# Tuning an antibody against a Bacillaceae CDI immunity protein

The target is a CDI immunity protein domain-containing protein from Bacillaceae, possibly a single domain of it: MEYKLITYKNELDILMKDYFFEISDVRNKLQEALHYFSKKEGFGSGGKVILFVNDLDESDEAFFELQNNKVLFSVDQATSSANEDSEAYLSFQEFYEYLKDQVEKVSTDKPEEKEELERLLLQVKQGLSIE

The starting binder is an antibody Fv: VH: QVQLVQSGAEVKKPGASVKVSCKASGYTFTNKPISWVRQAPGQGLEWMGVIIRGGRTRYAQKLQGRVTMTTDTSTSTAYMELRSLRSDDTAVYYCARRLSMQKPVWGQGTTVTVSS VL: DIQMTQSPSSLSASVGDRVTITCRASEDIGLLLSWYQQKPGKAPKLLIYAHHLRATGVPSRFSGSGSGTDFTLTISSLQPEDFATYYCQQYYEGYTFGQGTKLEIK

The two are predicted to dock like this:
């Protein structure tokens, strides 16, 4: 009973929204997070984390699942809105869509950050080889 | 709750072998990596090796040839055997899951004493 | 094997101090470095992995930084429960630990 696999899109959306709220609204760290993601490196806050294969090695079973251009999204029950410790694997494309949506939201709320956020998002697109 | 429960303390003579067990519970054991780490008295931590999916192993170079790590999926148990024991193999031996990830689980440790 | 050298070997500090511990790898290990805390008679506790990611339940006063060969663990405001020995560990090739840094509270 380690981590529950999230299989429903609406559940994933809620938890990803929580993650981005923590990073953007609580910590004001979206730019920093995008910088890590552009290098295929993880970023986490408040018991929620995005991990890439580059963050792990073969001593973790997730290492093998992440070999296929995926990220691991992991949340701890104790520090999140989840009912239990939860995880999901997202393709780079799925993950990028969440990032794009969040950049759009923050750019609307903070127009002064728009140019830098869009530059960083392009770096993520290039770093993850998104078409 | 994820737990790793190790076998009890061992006293061995130089030249003997020791086999430490590590019984897992609270998760699906099969094909999940188990690492082994030891700590000599008053010394730092020393990684010994890992057994990963498919039973593949990687050992610390200094232990290559003296150590064997195996699993038994029917009992959810990992084993570490160290052969040709020397006095400097005296240590607490730990098994661990997810050594490099946010929620690692460690066994309680097994003291192995090698003395003449 | 990759050698990991910690500095200092021991240090004393007061509650509320900012503490910095460094770890140097003998070769480039990228970002694949963890920090552990160990108290006497206990198994090690993971604090930081992938050089900057905090493990579950680790307070925000702990932070990690660095890349390549030079890495730093920082405790921004030392608490009484932070008395322990701290180890870095590379997991780029093998899993070599540093020799440890003993932190004593004045």

The site is mostly loops. It includes an acidic stretch (D55, D57, E58, D60, E61), the N-terminal E2 and Y3, a glycine-rich loop around F43, and strands bearing V49, L51, L72 and S74. Antibody residues carry H: for the heavy chain or L: for the light, numbered sequentially along each chain. Target residues have no prefix.

All structures and outcomes here are computed, and none is measured. Each variant is built on and compared with the reference, the best design so far.

## H:G26A

H:G26, in CDR-H1, only grazes E2. With alanine here, predicted affinity falls.

The alanine finds no steady contact, the H:R97 salt bridge to E61 disappears, and H:S100 loses its hydrogen bonds to D57 and S59. Glycine can adopt backbone angles that other residues resist, so the cost may lie in loop shape.

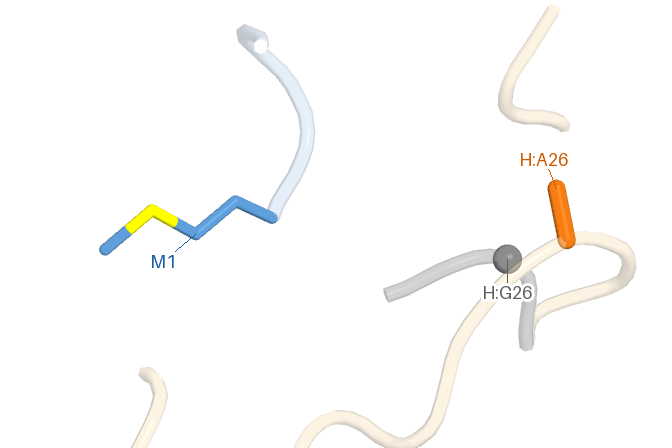
H:G26A beside target M1, with the old side chain in gray, the new one in orange and the target in blue. Dashes in these pictures mark polar contacts in a single prediction; some don't hold up in repeat predictions, and the text doesn't count them.

## H:G26S and L:L32P

The same glycine becomes serine, while proline replaces L:L32, which rests against D55 from CDR-L1. This variant is predicted to bind much worse.

The serine has no lasting partner, and the proline only brushes N54. H:R98 gains a salt bridge to E87, and H:S100 trades S59 for D60. Either mutation could distort its loop, and their effects cannot be separated.

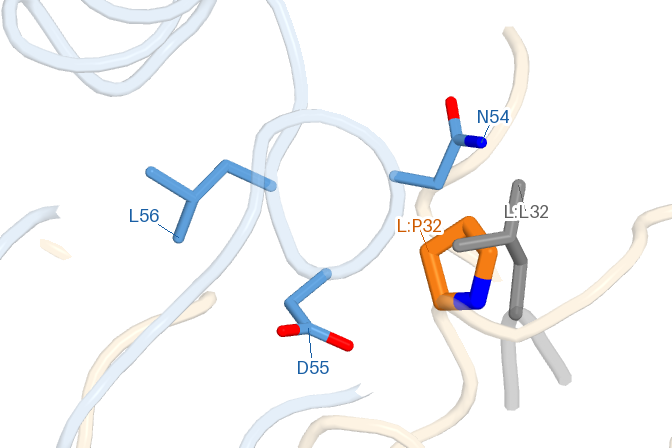
L:L32P with target N54, D55 and L56.

## H:G26R

Arginine now replaces the glycine at the edge of E2. Predicted affinity falls sharply.

Despite the nearby acid, the arginine makes no stable contact, and the H:R97–E61 and H:S100–S59 links are lost. As with alanine, the likely problem is giving up glycine.

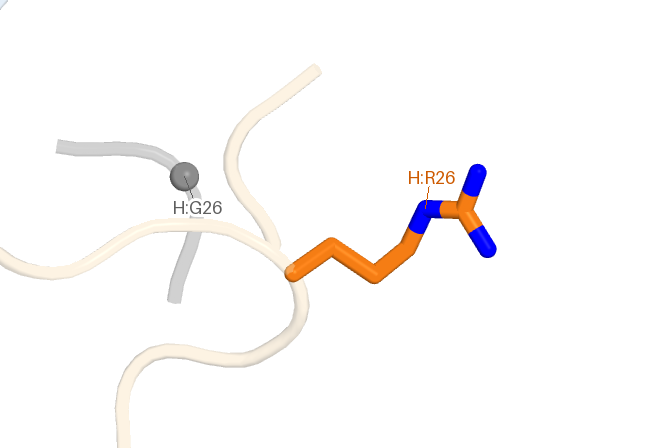
H:G26R, with the old binder laid onto the new pose and no target residue near enough to draw.

## L:R54Y and L:Y91H

L:R54, in CDR-L2, sits near the like-charged R27. L:Y91, in CDR-L3, hydrogen-bonds to the D55 backbone and packs against L56 and D57. Changing both brings a large fall in predicted affinity.

L:Y54 scarcely reaches G44, and L:H52 leaves F43. L:H91 hydrogen-bonds to D57 but gives up the tyrosine's packing and backbone bond. These losses may outweigh any relief from charge repulsion.

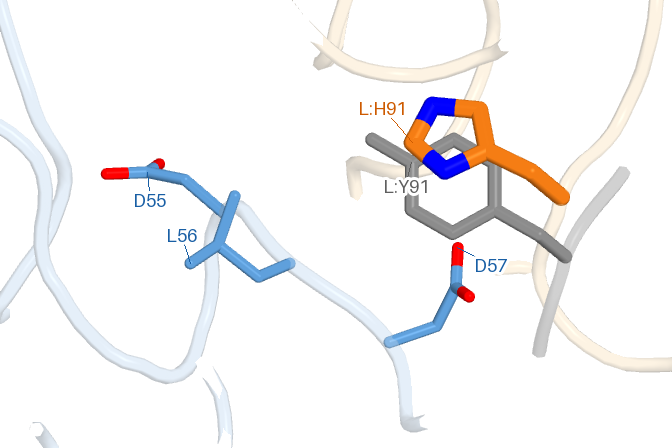
L:Y91H with target D55, L56 and D57.

## H:R56N

H:R56, in CDR-H2, forms a salt bridge with E58. The asparagine variant is predicted to bind worse.

Shorter and neutral, asparagine holds no steady contact. Elsewhere, H:K103 gains a bridge to D76 and H:V2 leaves E2. Losing a positive charge beside the acidic stretch probably explains the decline.

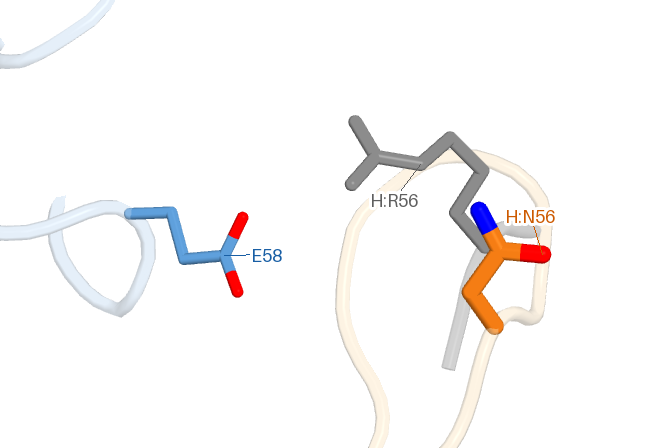
H:R56N with target E58.

## H:Q102K and L:H52V

H:Q102, in CDR-H3, hydrogen-bonds to Y3 and S74. L:H52, in CDR-L2, packs against Y36 and F43 and bonds to the G42 backbone. Together, these mutations make predicted affinity fall steeply.

The lysine is well connected, touching Y3, bonding to S74 and the G47 backbone, and pairing with D76. The valine loses all steady contact, however, and the antibody shifts, undoing the links of H:S100 to D57 and S59 and of H:M101 to D60. The missing histidine is a plausible cause, though neither mutation is tested alone.

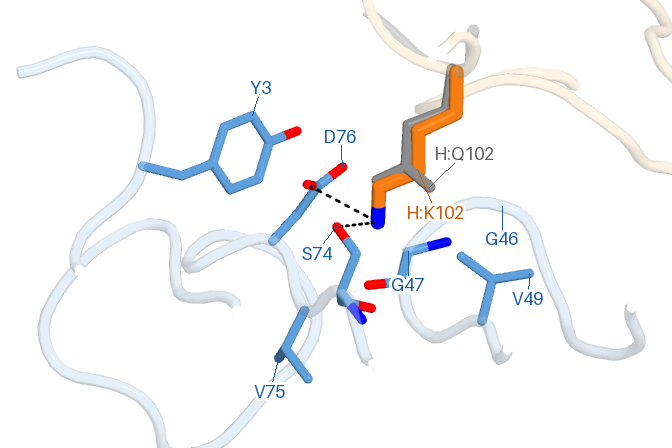
H:Q102K amid target Y3, G47, S74 and D76.

## H:G26Y and H:S100E

Tyrosine replaces the glycine near E2, and glutamate replaces H:S100, the CDR-H3 residue bonded to D57 and S59. The pair is predicted to bind far worse.

The modelled complex is too uncertain to show contacts. Glutamate would plausibly be repelled by the acidic stretch, but the loss of H:G26 could also contribute.

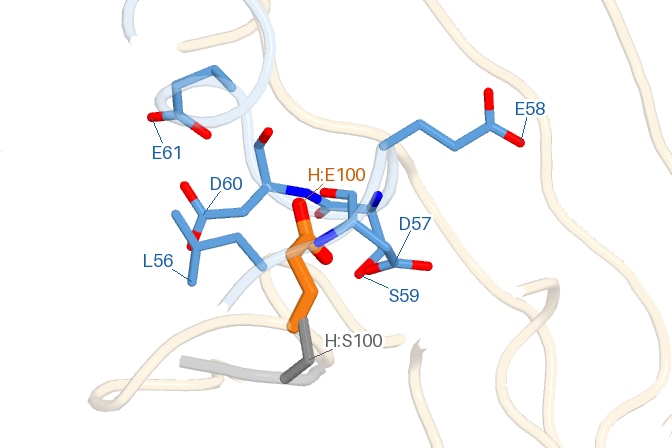
H:S100E laid onto the earlier design's pose, near target D57, E58, S59, D60 and E61.

## L:L32F and L:H52M

L:L32 lies against D55, and L:H52 engages Y36, G42 and F43. With phenylalanine and methionine in their places, predicted affinity falls a long way.

No reliable placement emerges, so contacts cannot explain the result. Phenylalanine may crowd D55, and methionine lacks histidine's ring and hydrogen-bond donor.

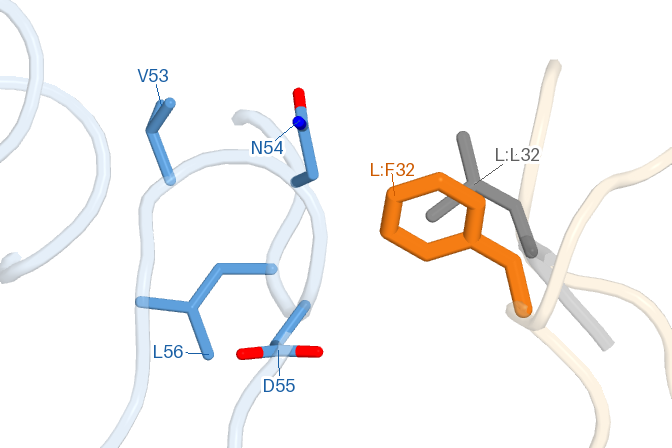
L:L32F near target N54, D55 and L56.

## H:K32R and H:K103S

H:K32, in CDR-H1, leans on E61. H:K103, in CDR-H3, packs against Y3 and forms a salt bridge with D85. The double mutant is predicted to bind worse.

The arginine pairs with E87, the serine bonds to D76, and the light chain gains contacts, including L:H51 with E41. However, the original contacts at both positions vanish, as does the H:R97–E61 bridge. The new interactions apparently do not make up for the old.

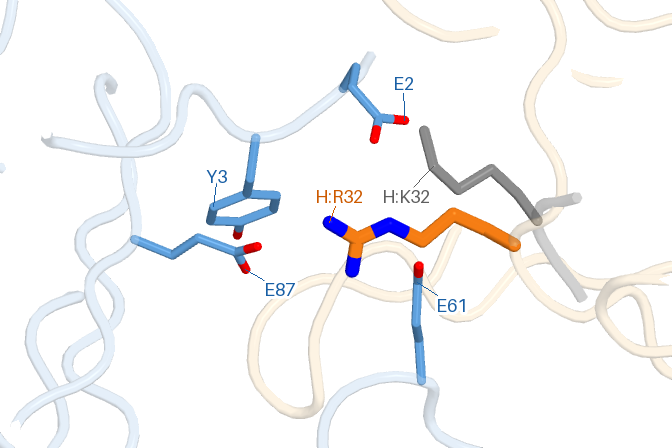
H:K32R, with the old binder laid onto the new pose, near target E2, Y3, E61 and E87.

## H:K103Y

This time the lysine touching Y3 and D85 changes alone, to tyrosine. Predicted affinity holds about level, and the reference stays.

The tyrosine only skims those residues. H:R98 gains a bridge to D57 and H:Q102 reaches G47, while H:K32 leaves E61, H:I52 leaves E58 and the H:R58–E58 bridge breaks. Gains and losses may cancel, and the D85 bridge seems dispensable.

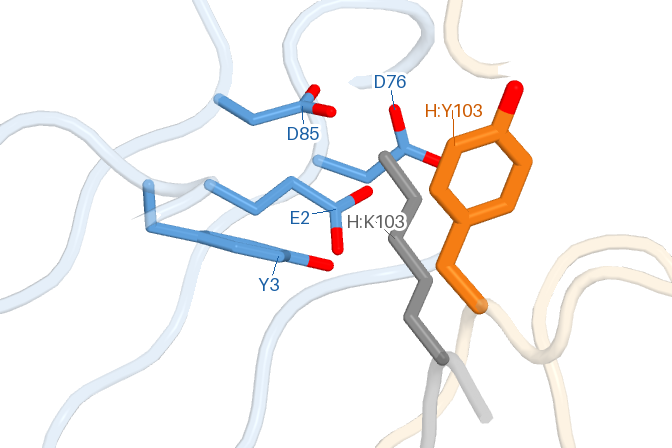
H:K103Y with target E2, Y3, D76 and D85.

## L:Y49K and L:Y95P

The framework residue L:Y49 packs against L51. L:Y95, in CDR-L3, bonds to D57 and lies against D57 and S59. When both change, predicted affinity falls.

The lysine touches L56 and pairs with D60, but the proline hardly meets D57. H:S100 loses its bonds to D57 and S59, and H:M101 leaves D60. One new salt bridge seems a poor exchange for the L51 packing and these hydrogen bonds.

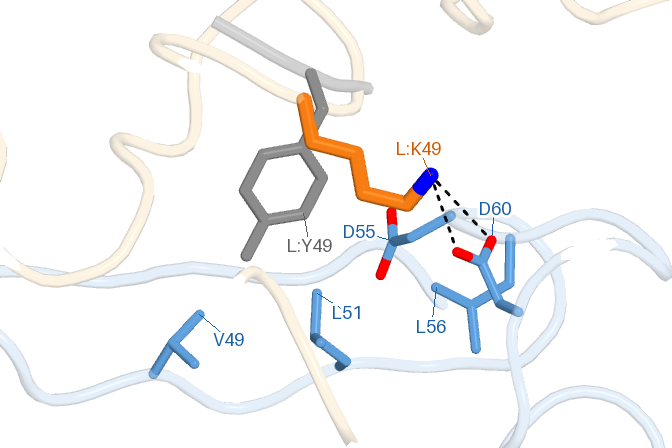
L:Y49K with target L51, L56 and D60.

## H:Q102H and L:Y95H

Histidine replaces both H:Q102, bonded to Y3 and S74, and L:Y95, which contacts D57 and S59. Predicted affinity rises, and this variant becomes the reference.

Both histidines keep the hydrogen bonds of the residues they replace, although L:H95 sheds the tyrosine's packing. Compact polar rings may fit these spots well, but the contacts do not explain the gain, and neither mutation can be credited alone.

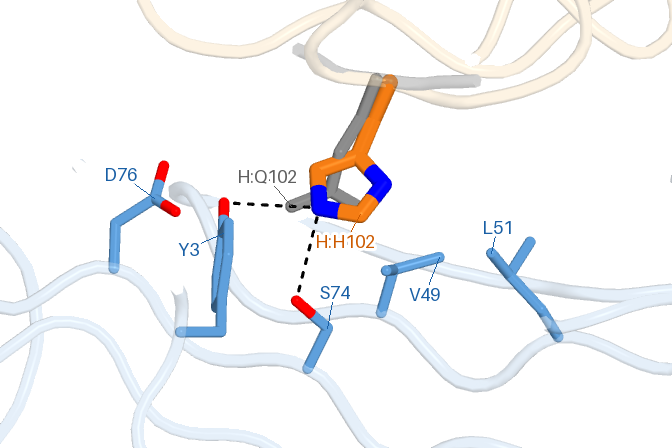
H:Q102H with target Y3, V49, L51, S74 and D76.

## H:M101P

In the new reference, H:M101 of CDR-H3 packs against L56, D60 and L72. The proline variant is predicted to bind better and takes over as the reference, keeping both histidines.

Proline retains those contacts and adds L51. H:L99 and H:S100 now pack against Y3, and H:S100 bonds to S74. The nonpolar ring probably suits this leucine cluster while stiffening the loop in a useful shape.

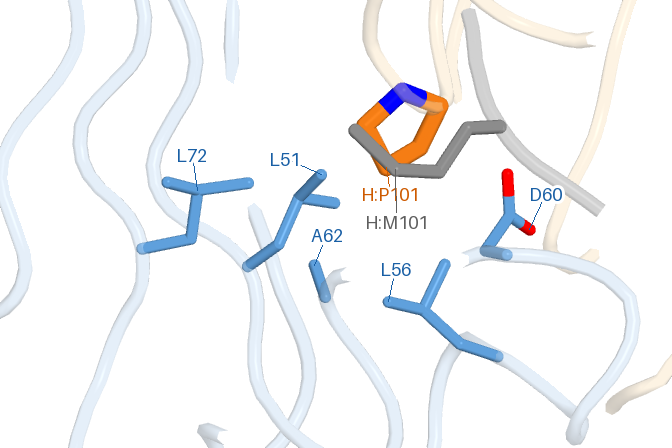
H:M101P with target L51, L56, D60, A62 and L72.

## H:L99F

H:L99, in CDR-H3, now rests on Y3. Phenylalanine here is predicted to bind worse, so the leucine stays.

The ring packs against M1 and E2 instead. H:R98 gains a bridge to D57, but the H:R97–E2, H:S100–S74 and H:P101–D60 contacts disappear. The added bulk likely nudges the loop out of its seat.

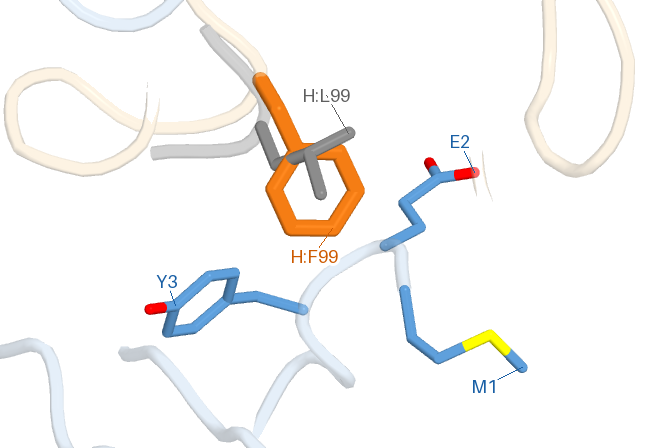
H:L99F with target M1, E2 and Y3.

## The resulting design

The best design carries H:M101P, H:Q102H and L:Y95H. It is predicted to bind far better than the start, with a confidently modelled interface.

Its sequence is: VH: QVQLVQSGAEVKKPGASVKVSCKASGYTFTNKPISWVRQAPGQGLEWMGVIIRGGRTRYAQKLQGRVTMTTDTSTSTAYMELRSLRSDDTAVYYCARRLSPHKPVWGQGTTVTVSS VL: DIQMTQSPSSLSASVGDRVTITCRASEDIGLLLSWYQQKPGKAPKLLIYAHHLRATGVPSRFSGSGSGTDFTLTISSLQPEDFATYYCQQYYEGHTFGQGTKLEIK

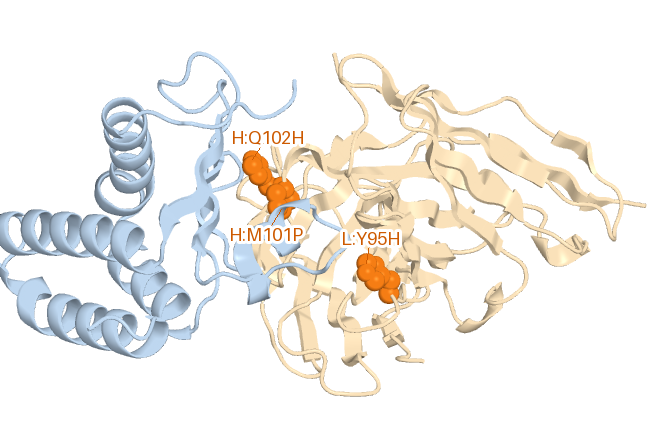
The final complex, with the target in pale blue, the binder in pale orange and the changed side chains as orange spheres.

## What this target wants

The predictions favor a compact CDR-H3 seated against the target's strands. H:L99 and H:S100 meet Y3, H:P101 nestles among L51, L56 and L72, and the polar ring of H:H102 bonds to Y3 and D76. Histidine at L:95 preserves a hydrogen bond to D57, though its benefit appears only together with H:H102.

Around this core, the predictions favor arginines facing acids: H:R97 with E2, H:R98 with D60, H:R53 with E61 and H:R58 with E58. H:R56 also seems worth keeping, although its bridge is absent from the final model, while H:K103 tolerates tyrosine. On the light chain, they favor retaining L:L32 against D55 and the rings of L:Y49, L:H52 and L:Y91 against L51, F43 and L56 respectively, though these positions are only changed in pairs.

The predictions argue against replacing H:G26, adding bulk at H:99 and, less certainly, placing an acid at H:100. They also give little support to new salt bridges that come at the expense of existing packing and hydrogen bonds.